The target was a helix-turn-helix domain-containing protein from Acidimicrobiia: MRLLSVPEAAEHLSVSPRRVRQMLVDGTLEGHRVGRGWAIEDLAIRAAAARRRPAHRPWTARSAWSVLAMADGMEPRCNSYERSRAARRLAVGLPNLLDRLGSRAQRLTFYAHPATRDRIAVQPGVVRTAASASPEHGLGIVGSGPLDAYLKRGDLQAIRDAFVLEERSERANIVLRVVDDHLWPFPDGAVAAPPAVVAVDLLESEDERSRRAGAELLQHL

The starting design was an 85-residue helical minibinder: SEARRLLFRLFDLMDEYLRVAKARRRGQASAADEREAEREVVRLARELARRGMLTERRLDGLRVIFGATPEGRYIVEQVRRAARR

Backbone model:
């Protein structure tokens, strides 16, 4: 674990030290108070950079899932060339790849009536992630936020109809991360995403507690 | 949309029925309270059915949403019956 000062973080993020201190105070950047200063984990800086101003074009969903499958000790569904490339990419370290993974799923938001949300979470083919996977990964965060889950594109309309999901709602309480059926990365019967996927999803959260949990989970991979 | 709002109201009434049915088992509500809650559900279900808003997919969704308990299975069946007229 590498720690940086406010001036060092400012250099990495291409903002002023005053802006970094503002981000630390308002929680948009995770840090630790140390005496009169701040100590900021390198991973927090990399995740913040990926959220604010990605340096690179995201990989295809296929490429992103190949790297994530390997990070979770699973076999990627790809040819030998793609496998070798995924292995070399993963060797760079997931913290350095956060700005490459953003196209892995289409993120859609909905409002579901309160009576229905917990029932959606346990439907076949709904794979919980981020804060919604807290029980499976011991994250210690309370799942009071939106349901956050992966779903195949082919299943989306049926779920929307059966549970009467409302699009474009100010009250959104569900996030569905839609993946094309042929790219679906989770084994049959999965109820929660594996640790590397959960960590990346948490690190992209607007919620500071979620991001801290993601950083901790990523360190234990 | 108006259709979605009416369906959400049906969900609210079905939740209320389940709450009243649970309260009755605890001696905190009467059988008459439970019957009134059921009548409210059935009344709205009939109206939604007349408007063509209770498709088979939506009825199956209600079974999934509410059908984990005997009381839930009961009220879902009452909605299905109301939808057939």
């Amino acid at each position: 674990m590498r720690l940086l000062s406010v001036p060092e973080a400012a250099e990495h993020l291409s903002v002023s030290p005053r802006r970094v201190r503002q981000m630390l105070v308002d929680g948009t950047l995770e840090g630790h108070r140390v005496g009169r200063g701040w100590a900021i984990e390198d991973l927090a800086i990399r995740a913040a950079a990926a959220r604010r101003r990605p340096a690179h074009r995201p990989w295809t969903a296929r490429s992103a899932w190949s790297v994530l499958a390997m990070a979770d000790g699973m076999e990627p569904r790809c040819n030998s060339y793609e496998r070798s490339r995924a292995a070399r990419r993963l060797a760079v370290g997931l913290p350095n790849l956060l700005d490459r993974l953003g196209s892995r799923a289409q993120r859609l938001t909905f409002y579901a009536h309160p009576a229905t949300r917990d029932r959606i979470a346990v439907q076949p083919g709904v794979v919980r992630t981020a804060a919604s996977a807290s029980p499976e990964h011991g994250l210690g965060i309370v799942g009071s936020g939106p349901l956050d889950a992966y779903l195949k594109r082919g299943d989306l309309q049926a779920i929307r109809d059966a549970f009467v999901l409302e699009e474009r709602s100010e009250r959104a309480n569900i996030v569905l991360r839609v993946v094309d059926d042929h790219l679906w990365p989770f084994p049959d019967g999965a109820v929660a995403a594996p640790p590397a996927v959960v960590a990346v999803d948490l690190l992209e959260s607007e919620d500071e507690r979620s991001r801290r949990a993601g950083a901790e989970l990523l360190q234990h991979l | 949309s108006e259709a979605r709002r009416l369906l959400f109201r049906l969900f609210d009434l079905m939740d209320e029925y389940l709450r009243v049915a649970k309260a009755r088992r605890r001696g905190q509500a009467s059988a008459a309270d439970e019957r009134e809650a059921e009548r409210e559900v059935v009344r709205l279900a009939r109206e939604l059915a007349r408007r063509g808003m209770l498709t088979e997919r939506r009825l199956d969704g209600l079974r999934v949403i509410f059908g984990a308990t005997p009381e839930g299975r009961y009220i879902v069946e009452q909605v299905r019956r109301a939808a057939r007229r």

The site considered here combined helical and loop segments of the target. Ala115, Thr116, Arg119, Ala158, Asp161, Ala162 and Phe163 lay in helices, while Tyr111, His113, Gln123, Val164, Leu165 and Glu166 lay in loops. All structures and binding changes were computed predictions, and none was measured. The starting design, which served as the first running best, could not be placed on the target with confidence.

The first swap, F8S, replaced an aromatic ring in the binder's helix 1 with a small hydroxyl side chain. Phe8 had no reliable contacts. Next to the running best, the F8S variant was predicted to bind worse. Its position on the target was also uncertain, so the loss of ring surface was only a possible cause.

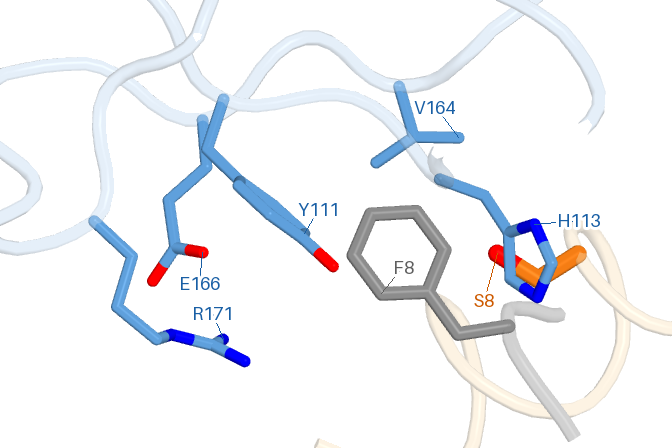
F8S, with the old side chain in gray, the new one in orange, and target residues Tyr111, His113, Val164, Glu166 and Arg171 in blue. Each close-up shows one of several predicted models, with close polar atoms joined by dashes; a bond that most other predictions lack is treated as absent in the text.

R58D reversed a charge in helix 3 of the binder, where Arg58 had no established partner. In the predictions, the swap appeared to compromise binding. Asp58 found no dependable partner either, and the contacts offered no explanation.

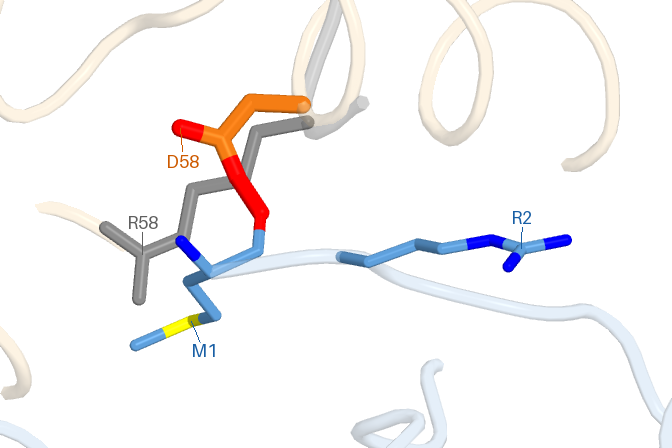
R58D near target residues Met1 and Arg2, with the old binder laid onto the new pose.

D15A trimmed the binder's Asp15, a helix 1 residue with no known contacts, to a methyl group. Predicted binding was weaker than that of the running best. Alanine generally suits a helix, but the variant still had no settled orientation on the target.

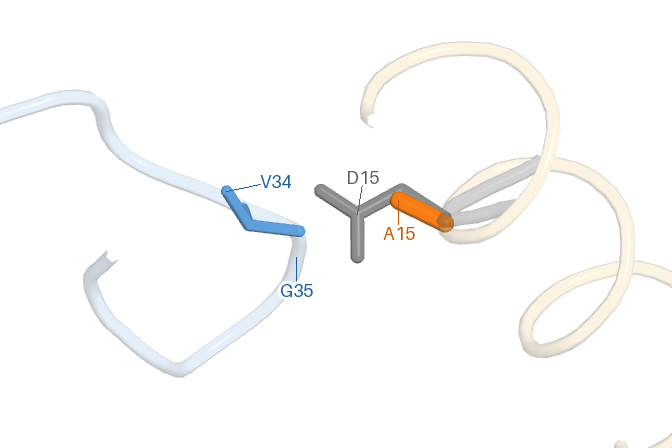
D15A near target residues Val34 and Gly35, with the old binder laid onto the new pose.

I65F put an aromatic ring in place of the branched Ile65 in binder helix 3, whose partners were undefined at this stage. Compared with the running best, the variant was modelled as a poorer binder. The added bulk produced no trustworthy interface, so a clash could be neither shown nor excluded.

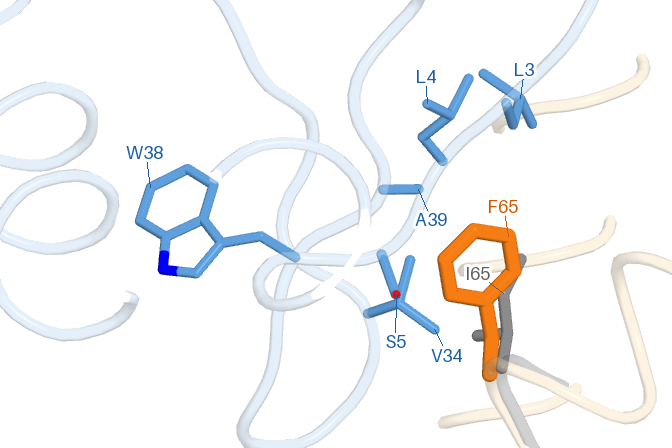
I65F near target residues Leu3, Leu4, Val34 and Trp38, with the old binder laid onto the new pose.

F66V made the opposite kind of change one position along, exchanging the binder's Phe66, also without assigned contacts, for a small branched residue. The swap appeared to reduce predicted binding. Valine offers less nonpolar surface and is less comfortable in a helix, though the unresolved complex could confirm neither as the cause.

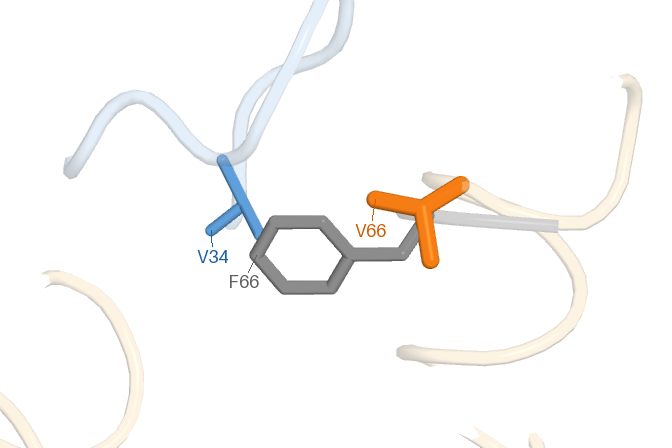
F66V near target residue Val34, with the old binder laid onto the new pose.

D12Y replaced a short acidic side chain in binder helix 1 with a large phenol. What Asp12 touched was unknown. The variant's computed binding fell below that of the running best, and no contact could be credibly assigned to Tyr12.

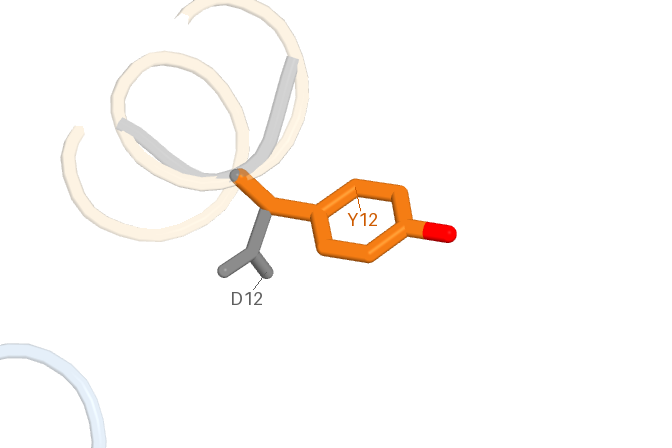
D12Y, with the old binder laid onto the new pose and no target residue close enough to draw.

D12F gave the same unplaced Asp12 a ring without the hydroxyl. Against the running best, this variant was expected to bind less well. Its placement remained doubtful, but the result suggested that tyrosine's hydroxyl had not been the sole problem.

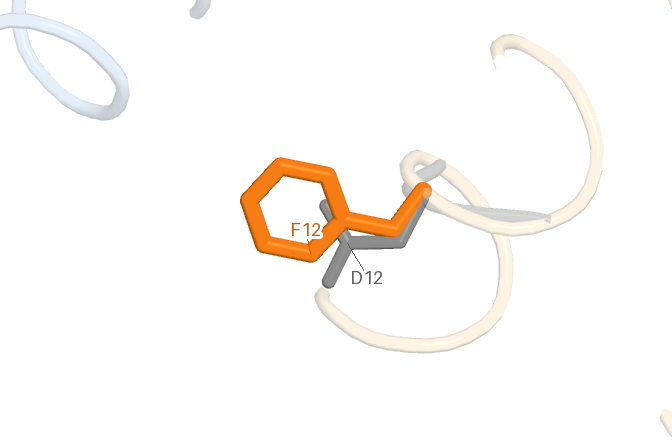
D12F, with the old binder laid onto the new pose and no target residue near enough to show.

D12L exchanged Asp12, still without a known partner, for a nonpolar side chain of similar shape. This swap appeared to impair modelled binding and left the complex undefined. All three replacements had removed the carboxylate, which suggested that the acidic group was useful here.

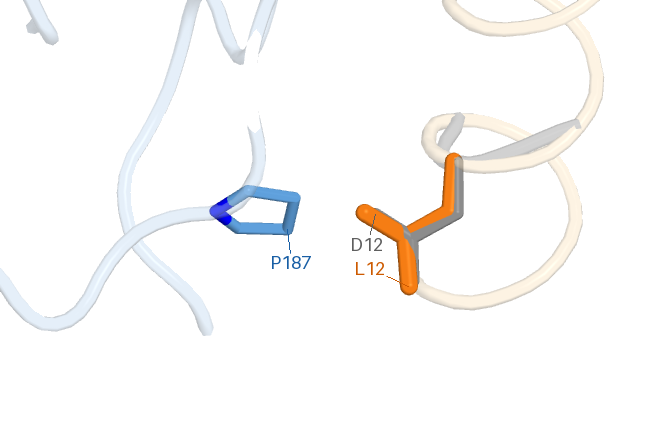
D12L near target residue Pro187, with the old binder laid onto the new pose.

V64W introduced a bulky indole into binder helix 3, where Val64 had no firm contacts. Binding was predicted to be weaker than for the running best. Tryptophan can anchor an interface when a pocket receives it, but no such fit emerged with any certainty.

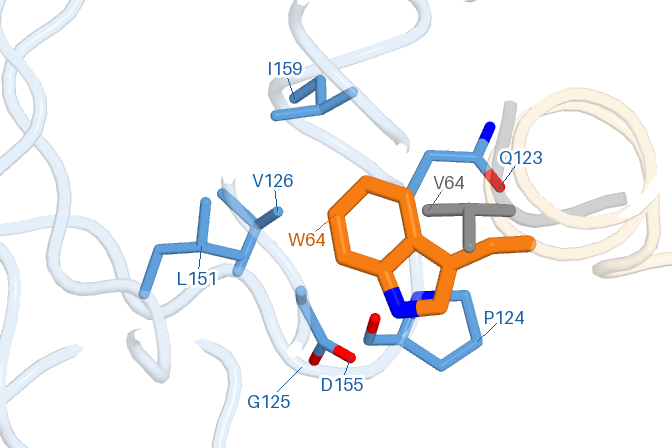
V64W near target residues Gln123, Pro124, Leu151 and Ile159, with the old binder laid onto the new pose.

R57H substituted a shorter, mostly neutral ring for the binder's Arg57, a helix 3 residue with no identified partner. Beside the running best, the variant was computed to bind worse. Histidine gave up both reach and positive charge, although its contacts were too uncertain to show whether either mattered.

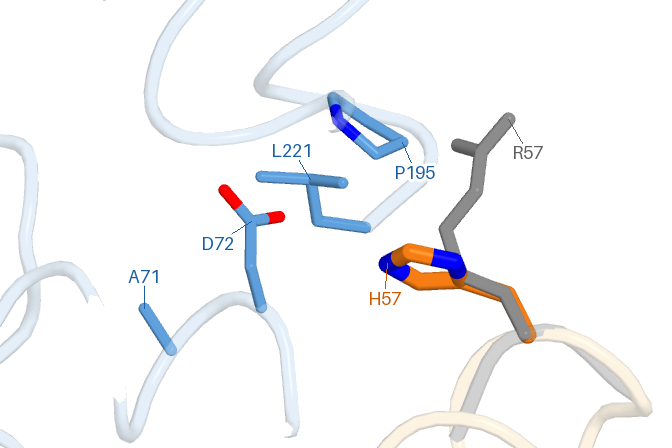
R57H near target residues Ala71, Asp72, Pro195 and Leu221, with the old binder laid onto the new pose.

L7Y enlarged Leu7 in binder helix 1, whose contacts were likewise undetermined, to an aromatic residue with a polar tip. The swap appeared to lower predicted affinity. No dependable arrangement of the two proteins resulted, and the cause stayed open.

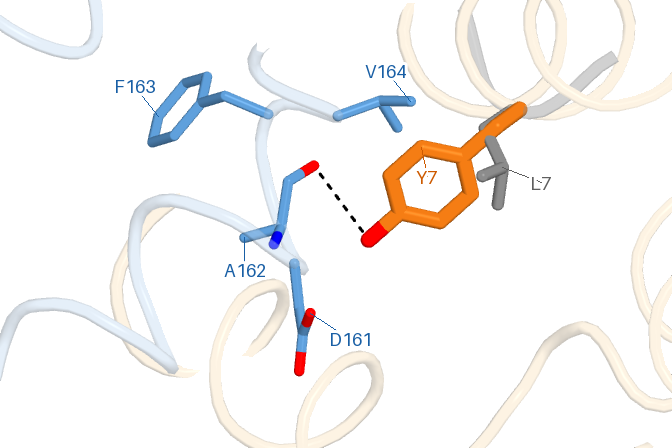
L7Y near target residues Asp161, Ala162, Phe163 and Val164, with the old binder laid onto the new pose.

R57Y replaced the binder's Arg57, still lacking defined contacts, with a larger ring than histidine. Modelled binding was weaker than that of the running best, and the variant's placement was unreliable. Since neither ring had served, arginine's charge or flexibility may have been what counted.

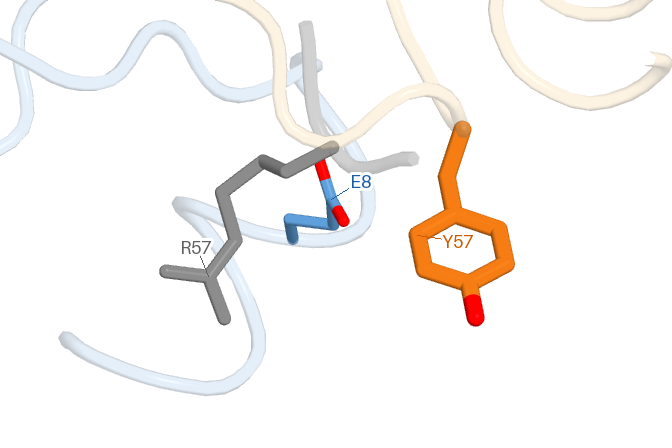
R57Y near target residue Glu8, with the old binder laid onto the new pose.

F8H exchanged the binder's Phe8, which had no reliable contacts, for a smaller, polar ring. Next to the running best, the F8H variant was predicted to bind better, and it became the new running best. The binder now took a defined position, with His8 resting against the target's Tyr111, His113 and Val164 and hydrogen bonding to the backbone of Val164. Histidine probably suited this spot because it combined a flat packing surface with a hydrogen-bonding group. Phenylalanine offered only the surface, and serine only a short polar group.

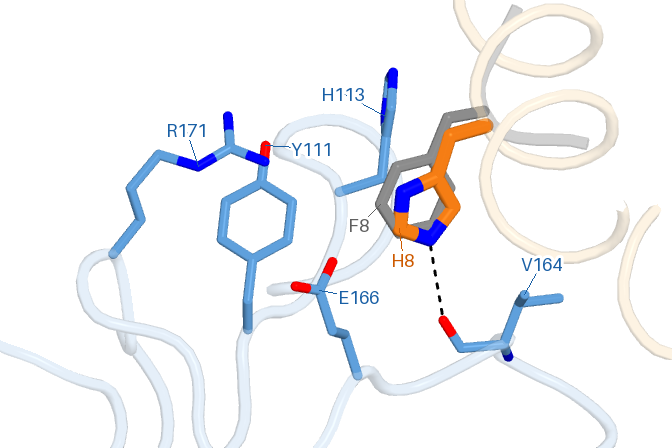
F8H with target residues Tyr111, His113, Val164, Glu166 and Arg171.

R4I, made on the F8H design, placed a branched hydrocarbon near the start of binder helix 1. Arg4 had lain against the target's Val164 and Glu166 and formed a hydrogen bond to the backbone of Leu165. In the predictions, the swap appeared to boost binding by a large margin, and it was carried forward. Ile4 kept the contacts with Val164 and Glu166 but lost the hydrogen bond. A compact nonpolar side chain may have covered Val164 at a lower cost than a long, flexible, charged one, which must give up motion and water to settle there. The contacts alone did not account for the size of the gain.

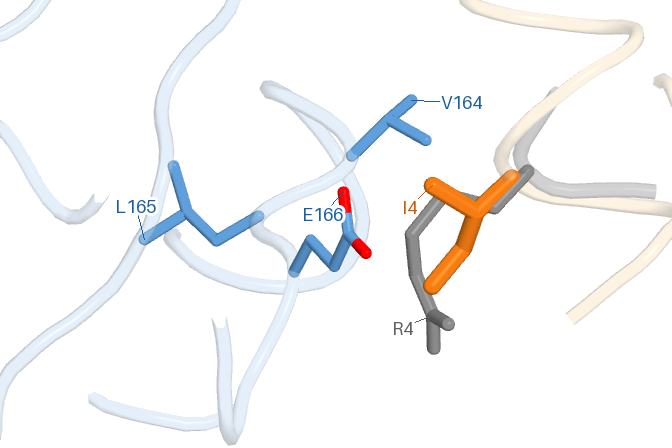
R4I with target residues Val164, Leu165 and Glu166.

I65T, made on the design carrying F8H and R4I, kept a branched side chain in binder helix 3 but made it smaller and more polar. In that design Ile65 touched the target's Ala115, Thr116 and Phe163. The variant's predicted binding was stronger than that of the running best, and the swap was kept. Thr65 stayed against Ala115 and Thr116, no longer reached Phe163, and showed no new hydrogen bond. A smaller residue may have let the helix sit more comfortably on this partly polar patch. That reading also fitted the decline with phenylalanine, although I65F had been tried on the starting design.

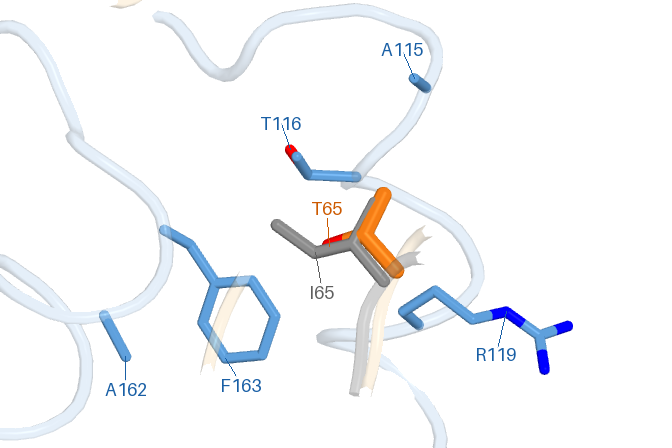
I65T with target residues Ala115, Thr116, Arg119, Ala162 and Phe163.

The best design overall carried R4I, F8H and I65T: SEAIRLLHRLFDLMDEYLRVAKARRRGQASAADEREAEREVVRLARELARRGMLTERRLDGLRVTFGATPEGRYIVEQVRRAARR

Its interface was modelled with confidence, and its predicted binding was far better than that of the starting design.

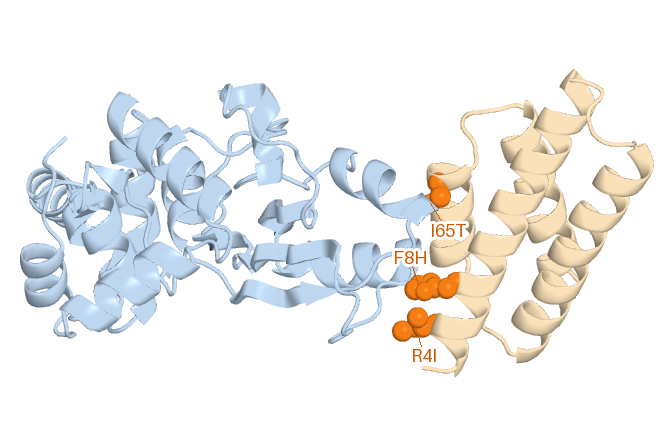
The whole final complex, with the target in pale blue, the binder in pale orange, and the side chains that differ from the start as orange spheres.

Taken together, the predictions favored a binder that gripped the site with two helices. In helix 1, the binder's Ile4, Leu7, His8 and Phe11 surrounded the target's Val164, and Phe11 also met His113 and Thr116. The preferred side chains were a compact hydrophobe at position 4, leucine over tyrosine at 7, and a ring able to hydrogen bond to the target backbone at 8. The binder's Asp12 formed a hydrogen bond with the target's His113, which in hindsight may explain why aromatic and aliphatic replacements fared worse.

In helix 3, the predictions favored a long, positive side chain at position 57, where the binder's arginine lay along the target's Ala158, Asp161 and Ala162 and formed a salt bridge with Asp161. They also favored modest side chains at 64 and 65, with valine against the target's Phe163 and threonine against Ala115 and Thr116, followed by phenylalanine at 66 against Ala115.

The changes to avoid were removing the charge at binder positions 12 or 57, adding aromatic bulk at 7, 64 or 65, and shrinking the rings at 8 or 66 to small side chains. D15A and R58D were also disfavored, though neither position contacted the target in the final model. These cautions were the less certain lessons, since all came from variants of the starting design whose placement on the target was unresolved.